A helical minibinder against a DUF309 protein

The target was a DUF309 domain-containing protein from Alphaproteobacteria: MTQLPPPSDWRPPYAFLPGRTPAHEGAELAVIRATVDAVSSDRLTTTAAWTFGLDFLRDGYFWEAHEVLEAVWLALPPNSAERVLCQGLIQLANAGLKQVMQRDPAAARLRQIARDGIAEGVARGGLERLGLDPLDIEGFWQAVEHAK

The starting design was a minibinder of 94 residues: RRRREARRIARRARRRMEEILRENGGERSNAIDLIRFFFEALDSGDDLEFVFERYARRFGEQARKSRDERDRRIFRRAYEIVAEGLEEIRALRR

Predicted complex (target, then binder):
């Protein structure tokens, strides 16, 4: 029997910045990631990993978004539209992390990688497959572009 | 300096991973895709000990969990490369 994920409004006590903040001590992210193991690949959007991953991205927890979205990404079919779009969102989270760490060349490179990956995933129908709409994508970009 | 030596360790790990990519003829798989994420992490400017620790965990997890025999072999080999590099990077602190 697996531990239950935290309530949907839970957040880490701070956004982790590698080399600048302490590592998180709790098990919450591991429990969130593990929720992908209980479902088939066509139900991954019902998992806490997916829901928290999108919310972390919206709220500026970029390292944490990468952690939990990676679990979803690994469970998605290779070469699928949803896998490509999810990868783009992970790269957007990575860009946000570098932006808040003031690593501007890396942030710019990662934003371009994310833009290209998101555009491909959307063009292949990934929004519908992941239950997203274009306003969600706009919101993720705004969260990264305004991050400090 | 330790940063220069850590970069040398990282370049060697990358070369060994590039051999894996060449041996697999450009095929897409979970293992190959995770190796490409590792390359992006090496290029990000993040602390190399942190990068190696993260990817040792991920490659090791997937070597145990993957149901595809080919992927398991690639994940295990990638794990060995990164775990060896991580030990070397940690040794620089002494």
């Amino acid at each position: 029997m697996t531990q239950l994920p935290p309530p949907s409004d839970w957040r880490p006590p701070y956004a982790f910045l590698p080399g600048r903040t302490p590592a998180h001590e709790g098990a919450e992210l591991a429990v969130i990631r593990a929720t992908v193991d209980a479902v088939s690949s066509d139900r991954l959007t019902t998992t806490a990993a997916w829901t928290f991953g999108l919310d972390f991205l919206r709220d500026g927890y970029f390292w944490e978004a990468h952690e939990v979205l990676e679990a979803v990404w690994l469970a998605l079919p290779p070469n699928s539209a949803e896998r490509v779009l999810c990868q783009g969102l992970i790269q957007l989270a990575n860009a946000g992390l570098k932006q808040v760490m003031q690593r501007d060349p890396a942030a710019a490179r990662l934003r371009q990688i994310a833009r290209d990956g998101i555009a491909e995933g959307v063009a292949r129908g990934g929004l519908e497959r992941l239950g997203l709409d274009p306003l969600d994508i706009e919101g993720f970009w705004q969260a990264v572009e305004h991050a400090k | 300096r330790r940063r220069r030596e850590a970069r040398r360790i990282a370049r060697r790990a990358r070369r060994r991973m590039e051999e894996i990519l060449r041996e697999n003829g450009g095929e897409r798989s979970n293992a190959i895709d995770l190796i490409r994420f590792f390359f992006e992490a090496l290029d990000s400017g993040d602390d190399l000990e942190f990068v190696f620790e993260r990817y040792a965990r991920r490659f090791g997890e997937q070597a145990r969990k993957s149901r595809d025999e080919r992927d398991r072999r690639i994940f295990r080999r990638a794990y060995e490369i990164v775990a060896e590099g991580l030990e070397e990077i940690r040794a620089l602190r002494r």

The site was mostly helical. The binder's second helix lay across target Trp73, Gln87, Ile90 and Gln91, between Arg83 at one end and the basic Lys98, Arg103 and Arg109 at the other. Its third helix faced target Pro18, Trp63 and the acidic pair Glu67 and Glu70. All structures and changes in binding were computed, and none was checked by experiment.

The first round made D33L+L34Q in the binder's second helix, where both residues rested on target Trp73 and Asp33 formed a salt bridge with target Arg83. Predicted binding was judged far worse than that of the start. The variant could not be placed reliably, perhaps because it had given up both a charge pair and a nonpolar contact.

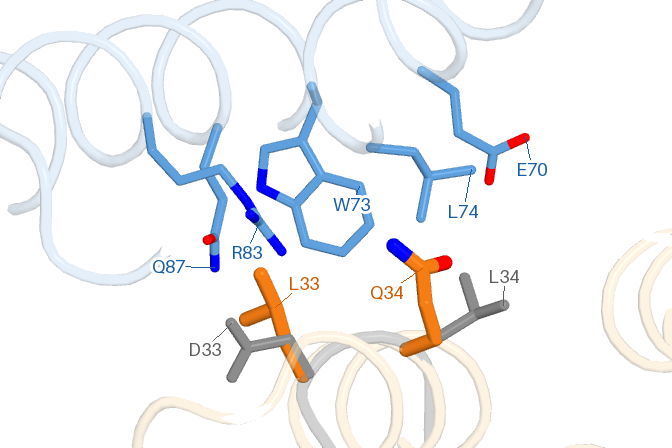
D33L+L34Q laid onto the earlier pose near target Trp73 and Arg83, with old side chains gray, new ones orange and target residues blue. Here and below, any dashes link polar atoms that lie close in one sampled model; only those that persist from model to model count as bonds in the text.

Next came E40Q, at a second-helix glutamate that hydrogen-bonded to target Gln91. The calculation suggested much better binding, and the variant became the current lead. Gln40 kept that bond, although a few contacts elsewhere were lost. A neutral amide probably cost less than a carboxylate to withdraw from water near target Leu110 and Ile113.

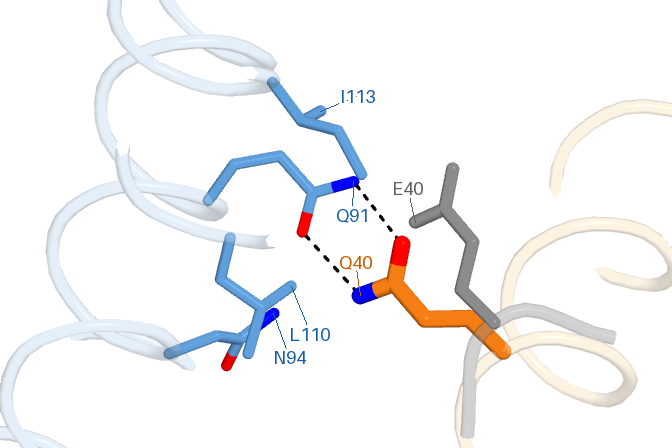
E40Q with target Gln91, Asn94, Leu110 and Ile113.

R28E+Q40H changed that glutamine along with binder Arg28, a loop residue lying against target Asn79. The binder was then expected to bind far more loosely. No dependable pose emerged, so the effect of the charge reversal could not be told from that of the stiffer ring.

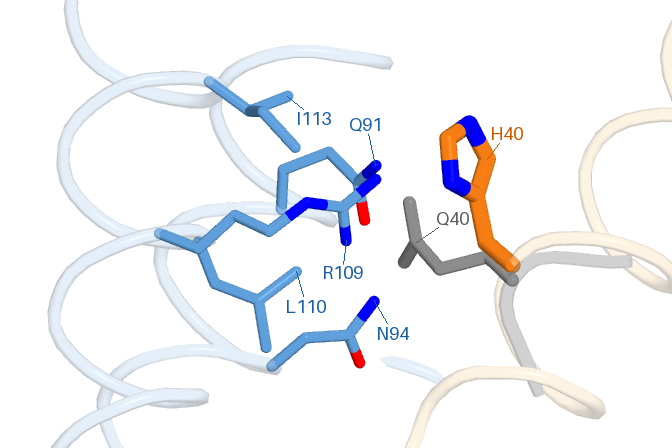
Q40H with target Gln91, Arg109 and Leu110.

In the third helix, R54K+E61P replaced Arg54, which bonded to target His66, Glu67 and Glu70, and Glu61, which paired with target Arg33. Modelled binding was worse than that of the current lead. Lys54 reached only Glu67, and Pro61 made no lasting contact. The thinner polar network may have been responsible, as may proline's tendency to disturb a helix.

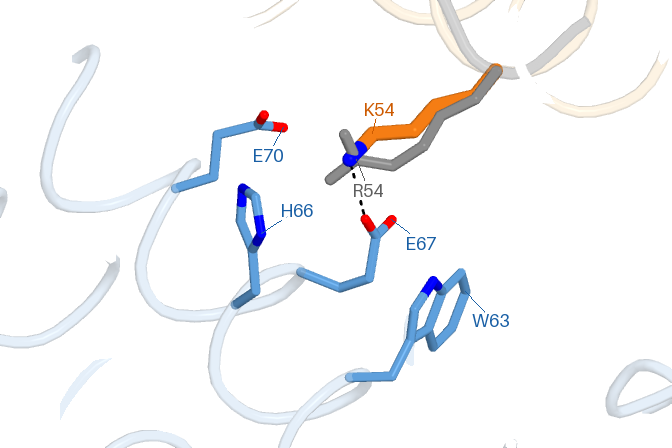
R54K with target His66, Glu67 and Glu70.

N30F+D46E altered both ends of the second helix. Binder Asn30 hydrogen-bonded to target Arg83 and the backbone of Leu74, while the binder's loop residue Asp46 paired with target Lys98 and Arg103. Introducing the pair was predicted to weaken binding greatly. The pose was uncertain, but a phenyl ring could not have supplied the amide's hydrogen bonds.

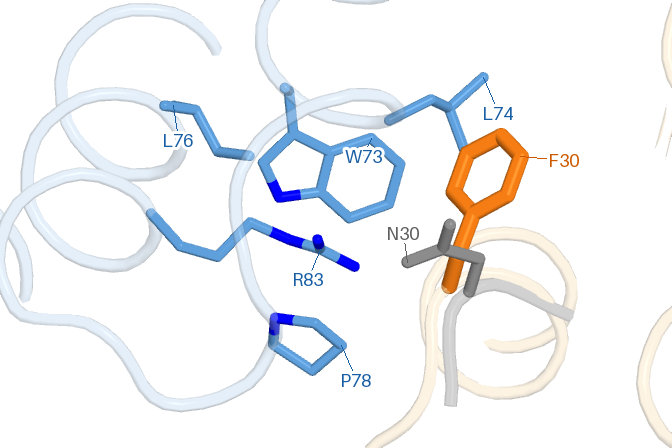
N30F laid onto the earlier pose near target Leu74, Pro78 and Arg83.

N30A+E61D shortened two binder side chains, the asparagine held by target Leu74 and Arg83 and the glutamate paired with target Arg33. The computed grip loosened. Ala30 only grazed target Trp73 and Arg83, and Asp61 had no stable partner, so either loss could have contributed.

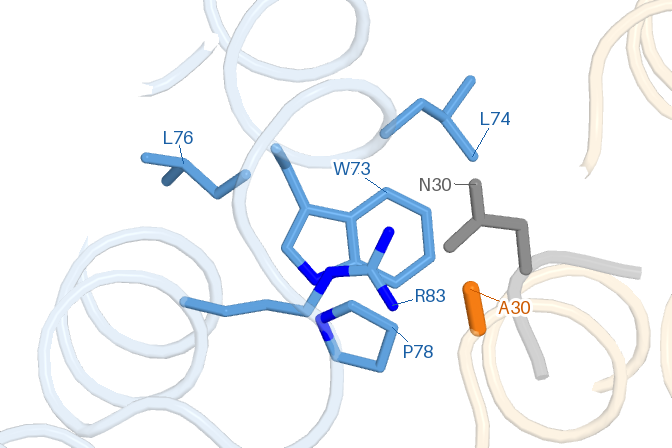
N30A with target Trp73, Leu74 and Arg83.

The seventh round made F50Y+R54Y in the third helix. Phe50 had rested on target Phe16 and Pro18, and Arg54 had engaged target His66 and the acidic pair. Predicted binding was judged better, and both substitutions were carried forward. Tyr50 stayed on Pro18 and hydrogen-bonded to target Trp63, while Tyr54 both lay against and hydrogen-bonded to target Glu67. Rings with polar tips plausibly suited this mixed surface, though neither was tested alone.

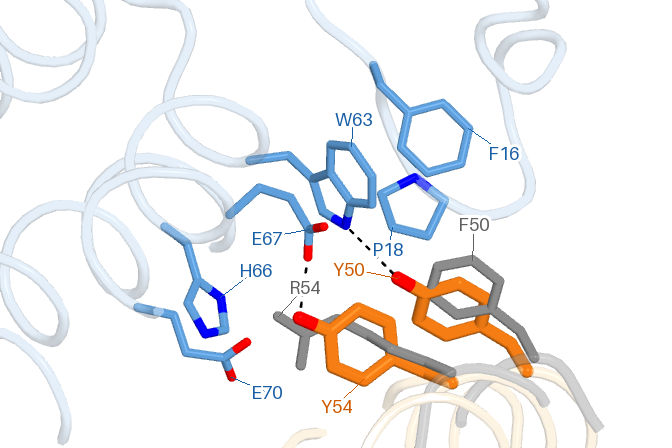
F50Y+R54Y with target Pro18, Trp63, His66 and Glu67.

F37H replaced the second-helix ring nestled among target Trp73, Gln87, Ile90 and Gln91. The calculation pointed to much poorer binding. His37 still touched Trp73 and formed a hydrogen bond to Gln87, but no longer covered Ile90 or Gln91. The polar bond apparently could not repay the lost nonpolar packing.

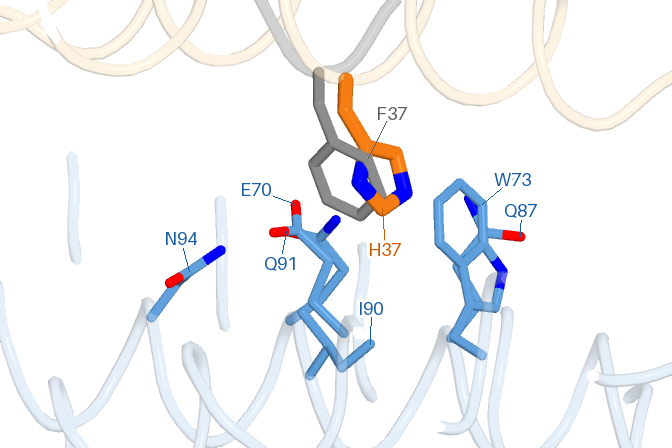
F37H with target Trp73, Gln87, Ile90 and Gln91.

N30L+Y54M put nonpolar side chains in place of binder Asn30, bonded to target Leu74 and Arg83, and binder Tyr54, bonded to target Glu67. Far looser binding was expected. The model settled on no clear arrangement, possibly because neither newcomer could reproduce those hydrogen bonds.

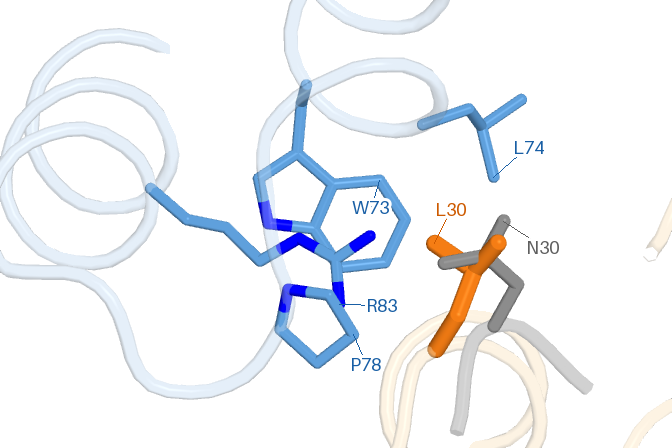
N30L with target Trp73, Leu74, Pro78 and Arg83.

D33H+R58F exchanged binder Asp33, the partner of target Arg83, and third-helix Arg58, which bridged target Glu67 and Glu70 close to target Arg33. Computed binding fell far below that of the current lead. There was no trustworthy pose to inspect, but the removal of salt bridges from both helices was a likely cause.

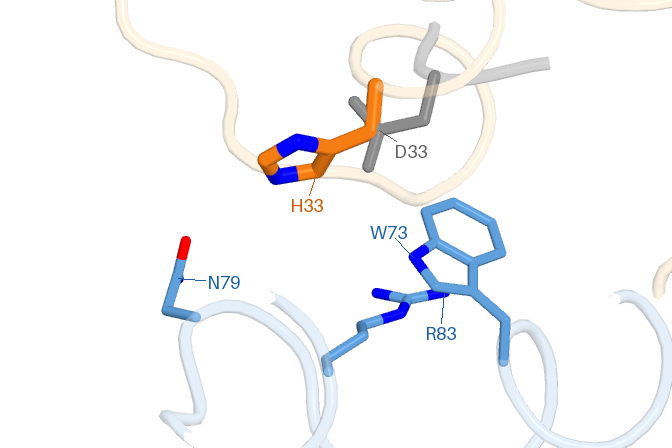
D33H with target Trp73, Asn79 and Arg83.

R28L+Y50F changed the loop arginine beside target Asn79 and removed the hydroxyl from the tyrosine bonded to target Trp63. With these introduced, binding was predicted to stay about the same, and the current lead was retained. Leu28 still touched Asn79, and Phe50 lay against target Phe16, Pro18 and Trp63. Packing may have stood in for the hydrogen bond, though the two substitutions could also have offset each other.

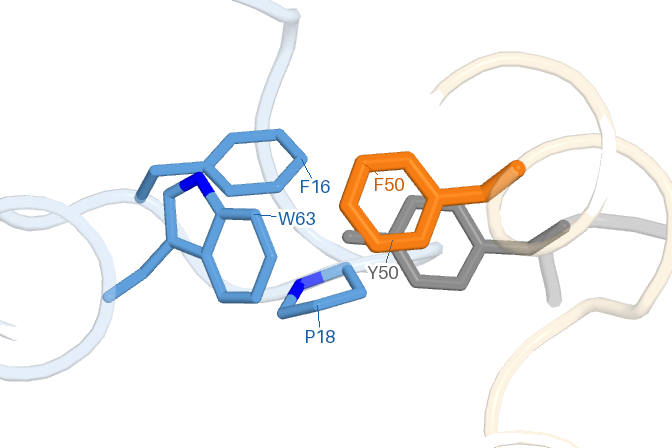
Y50F with target Phe16, Pro18 and Trp63.

S44D+E69A involved Ser44, which ended the second helix and brushed target Lys98, Arg103 and Ala106, and fourth-helix Glu69, which had no regular contact with the target. The modelled grip tightened, and this variant became the current lead. Asp44 formed a salt bridge with target Arg109, sat against Ala106 and made a backbone hydrogen bond to Arg103. Ala69 found no partner. An added acid at the basic patch was the likelier explanation, although it was not isolated.

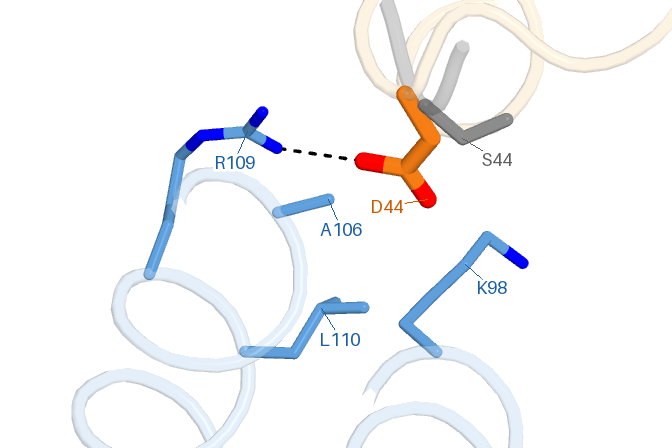
S44D with target Lys98, Ala106 and Arg109.

N30F+Y50V again replaced the binder residues hydrogen-bonded to target Leu74 and Arg83 and to target Trp63, respectively. Predicted binding was judged worse. Phe30 lay against target Leu74, Pro78 and Arg83, and Val50 against target Phe16, Pro18 and Trp63. These contacts seemingly did not make up for the missing hydrogen bonds or the smaller side chain at position 50.

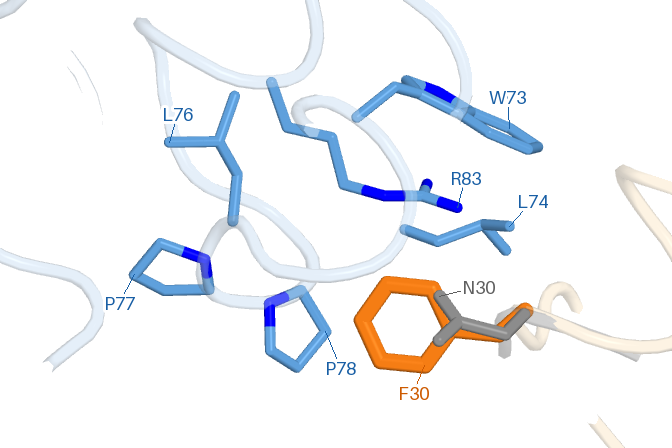
N30F with target Leu74, Pro78 and Arg83.

R28L was then made alone, at the arginine that touched target Asn79 near the like charge of target Arg83. The calculation suggested poorer binding. Leu28 kept the Asn79 contact, while binder Leu34 slipped off target Trp73. The local contacts did not explain the result, since a possible repulsion had been removed.

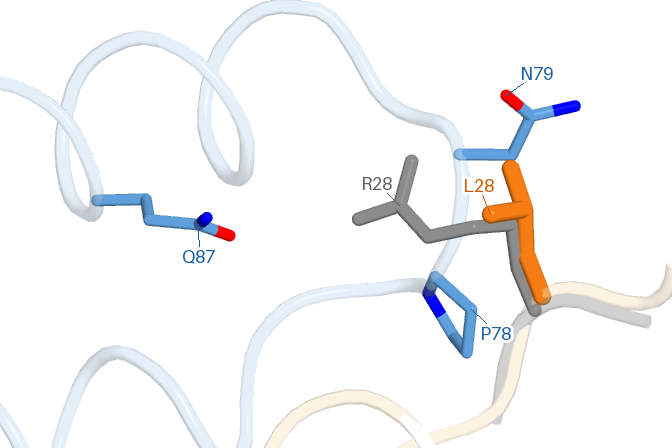
R28L with target Pro78, Asn79 and Gln87.

S29T+Q40E changed a loop serine that grazed target Pro78 and Arg83, and the glutamine that bonded to target Gln91 and now leaned on Leu110. The binder was expected to hold far more loosely. Thr29 behaved much as serine had, whereas Glu40 only skimmed target Gln91 and Arg109. Together with the second round, this implied that a negative charge was poorly tolerated at position 40.

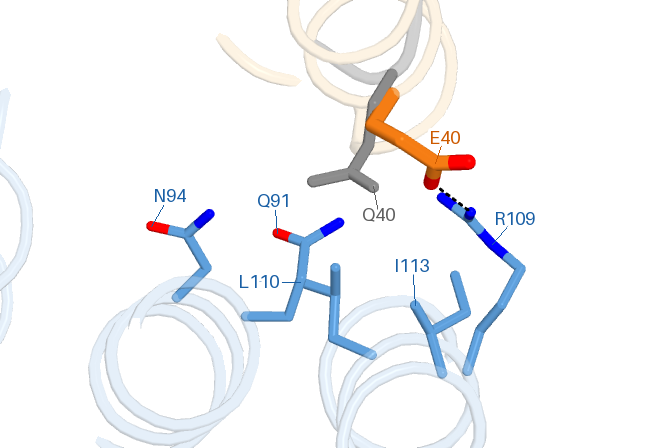
Q40E with target Gln91, Arg109 and Leu110.

R28V put a small branched side chain in place of the arginine next to target Asn79. Modelled binding was on par with that of the current lead, which was kept. Val28 touched target Pro78 as well as Asn79. The charge thus seemed dispensable, and the extra contact may have been why valine fared better than leucine.

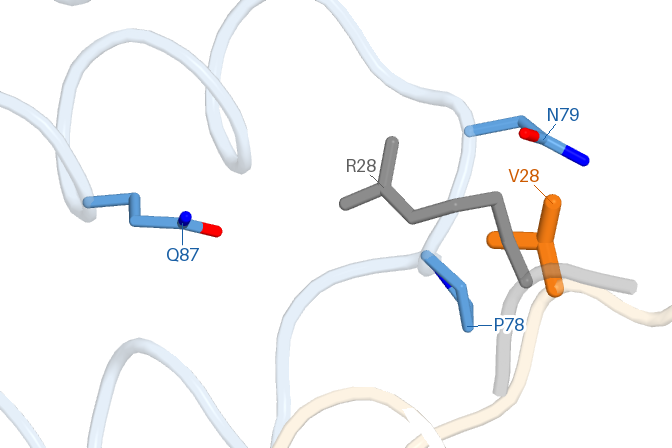
R28V with target Pro78, Asn79 and Gln87.

R58N shortened and neutralized the third-helix arginine that spanned target Glu67 and Glu70. The predicted grip loosened sharply. Asn58 made only a hydrogen bond to Glu70, and several other contacts shifted. The salt bridges were probably worth much more than any relief from repulsion by target Arg33.

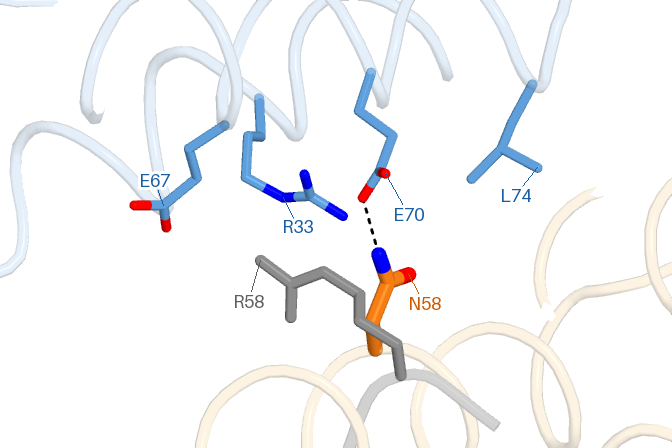
R58N with target Arg33, Glu67 and Glu70.

The best design came from the twelfth round and carried E40Q+S44D+F50Y+R54Y+E69A. It was predicted to bind far better than the start, with a confidently modelled interface. Its sequence was: RRRREARRIARRARRRMEEILRENGGERSNAIDLIRFFFQALDDGDDLEYVFEYYARRFGEQARKSRDARDRRIFRRAYEIVAEGLEEIRALRR

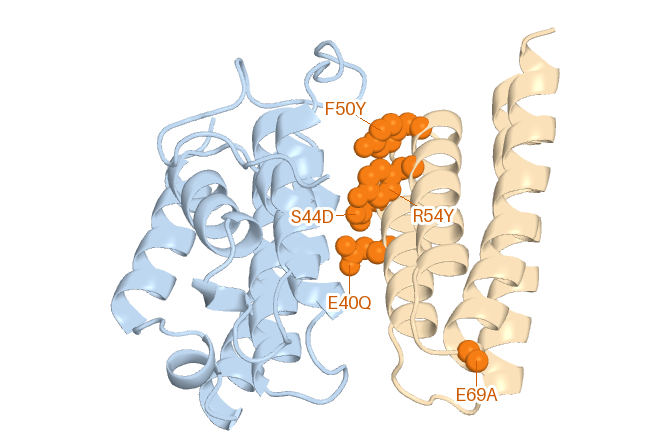
The final complex, with the target pale blue, the binder pale orange and side chains that differ from the start as orange spheres.

Against this target, the predictions favored a nonpolar ring at binder position 37, packed against target Trp73 and Ile90, with a neutral amide on either side: Asn30 for target Leu74 and Arg83, and Gln40 for target Gln91. Around these they favored complementary charges, most clearly binder Arg58 across target Glu67 and Glu70. Paired substitutions also supported acids at binder positions 33, 44 and 46 facing the target's basic residues, Glu61 facing target Arg33, an aromatic ring at 50 and tyrosine at 54. Binder position 28 accepted arginine or valine more readily than leucine. The predictions disfavored histidine at 37, glutamate at 40 and asparagine at 58, as well as every variant that replaced binder Asn30 or Asp33.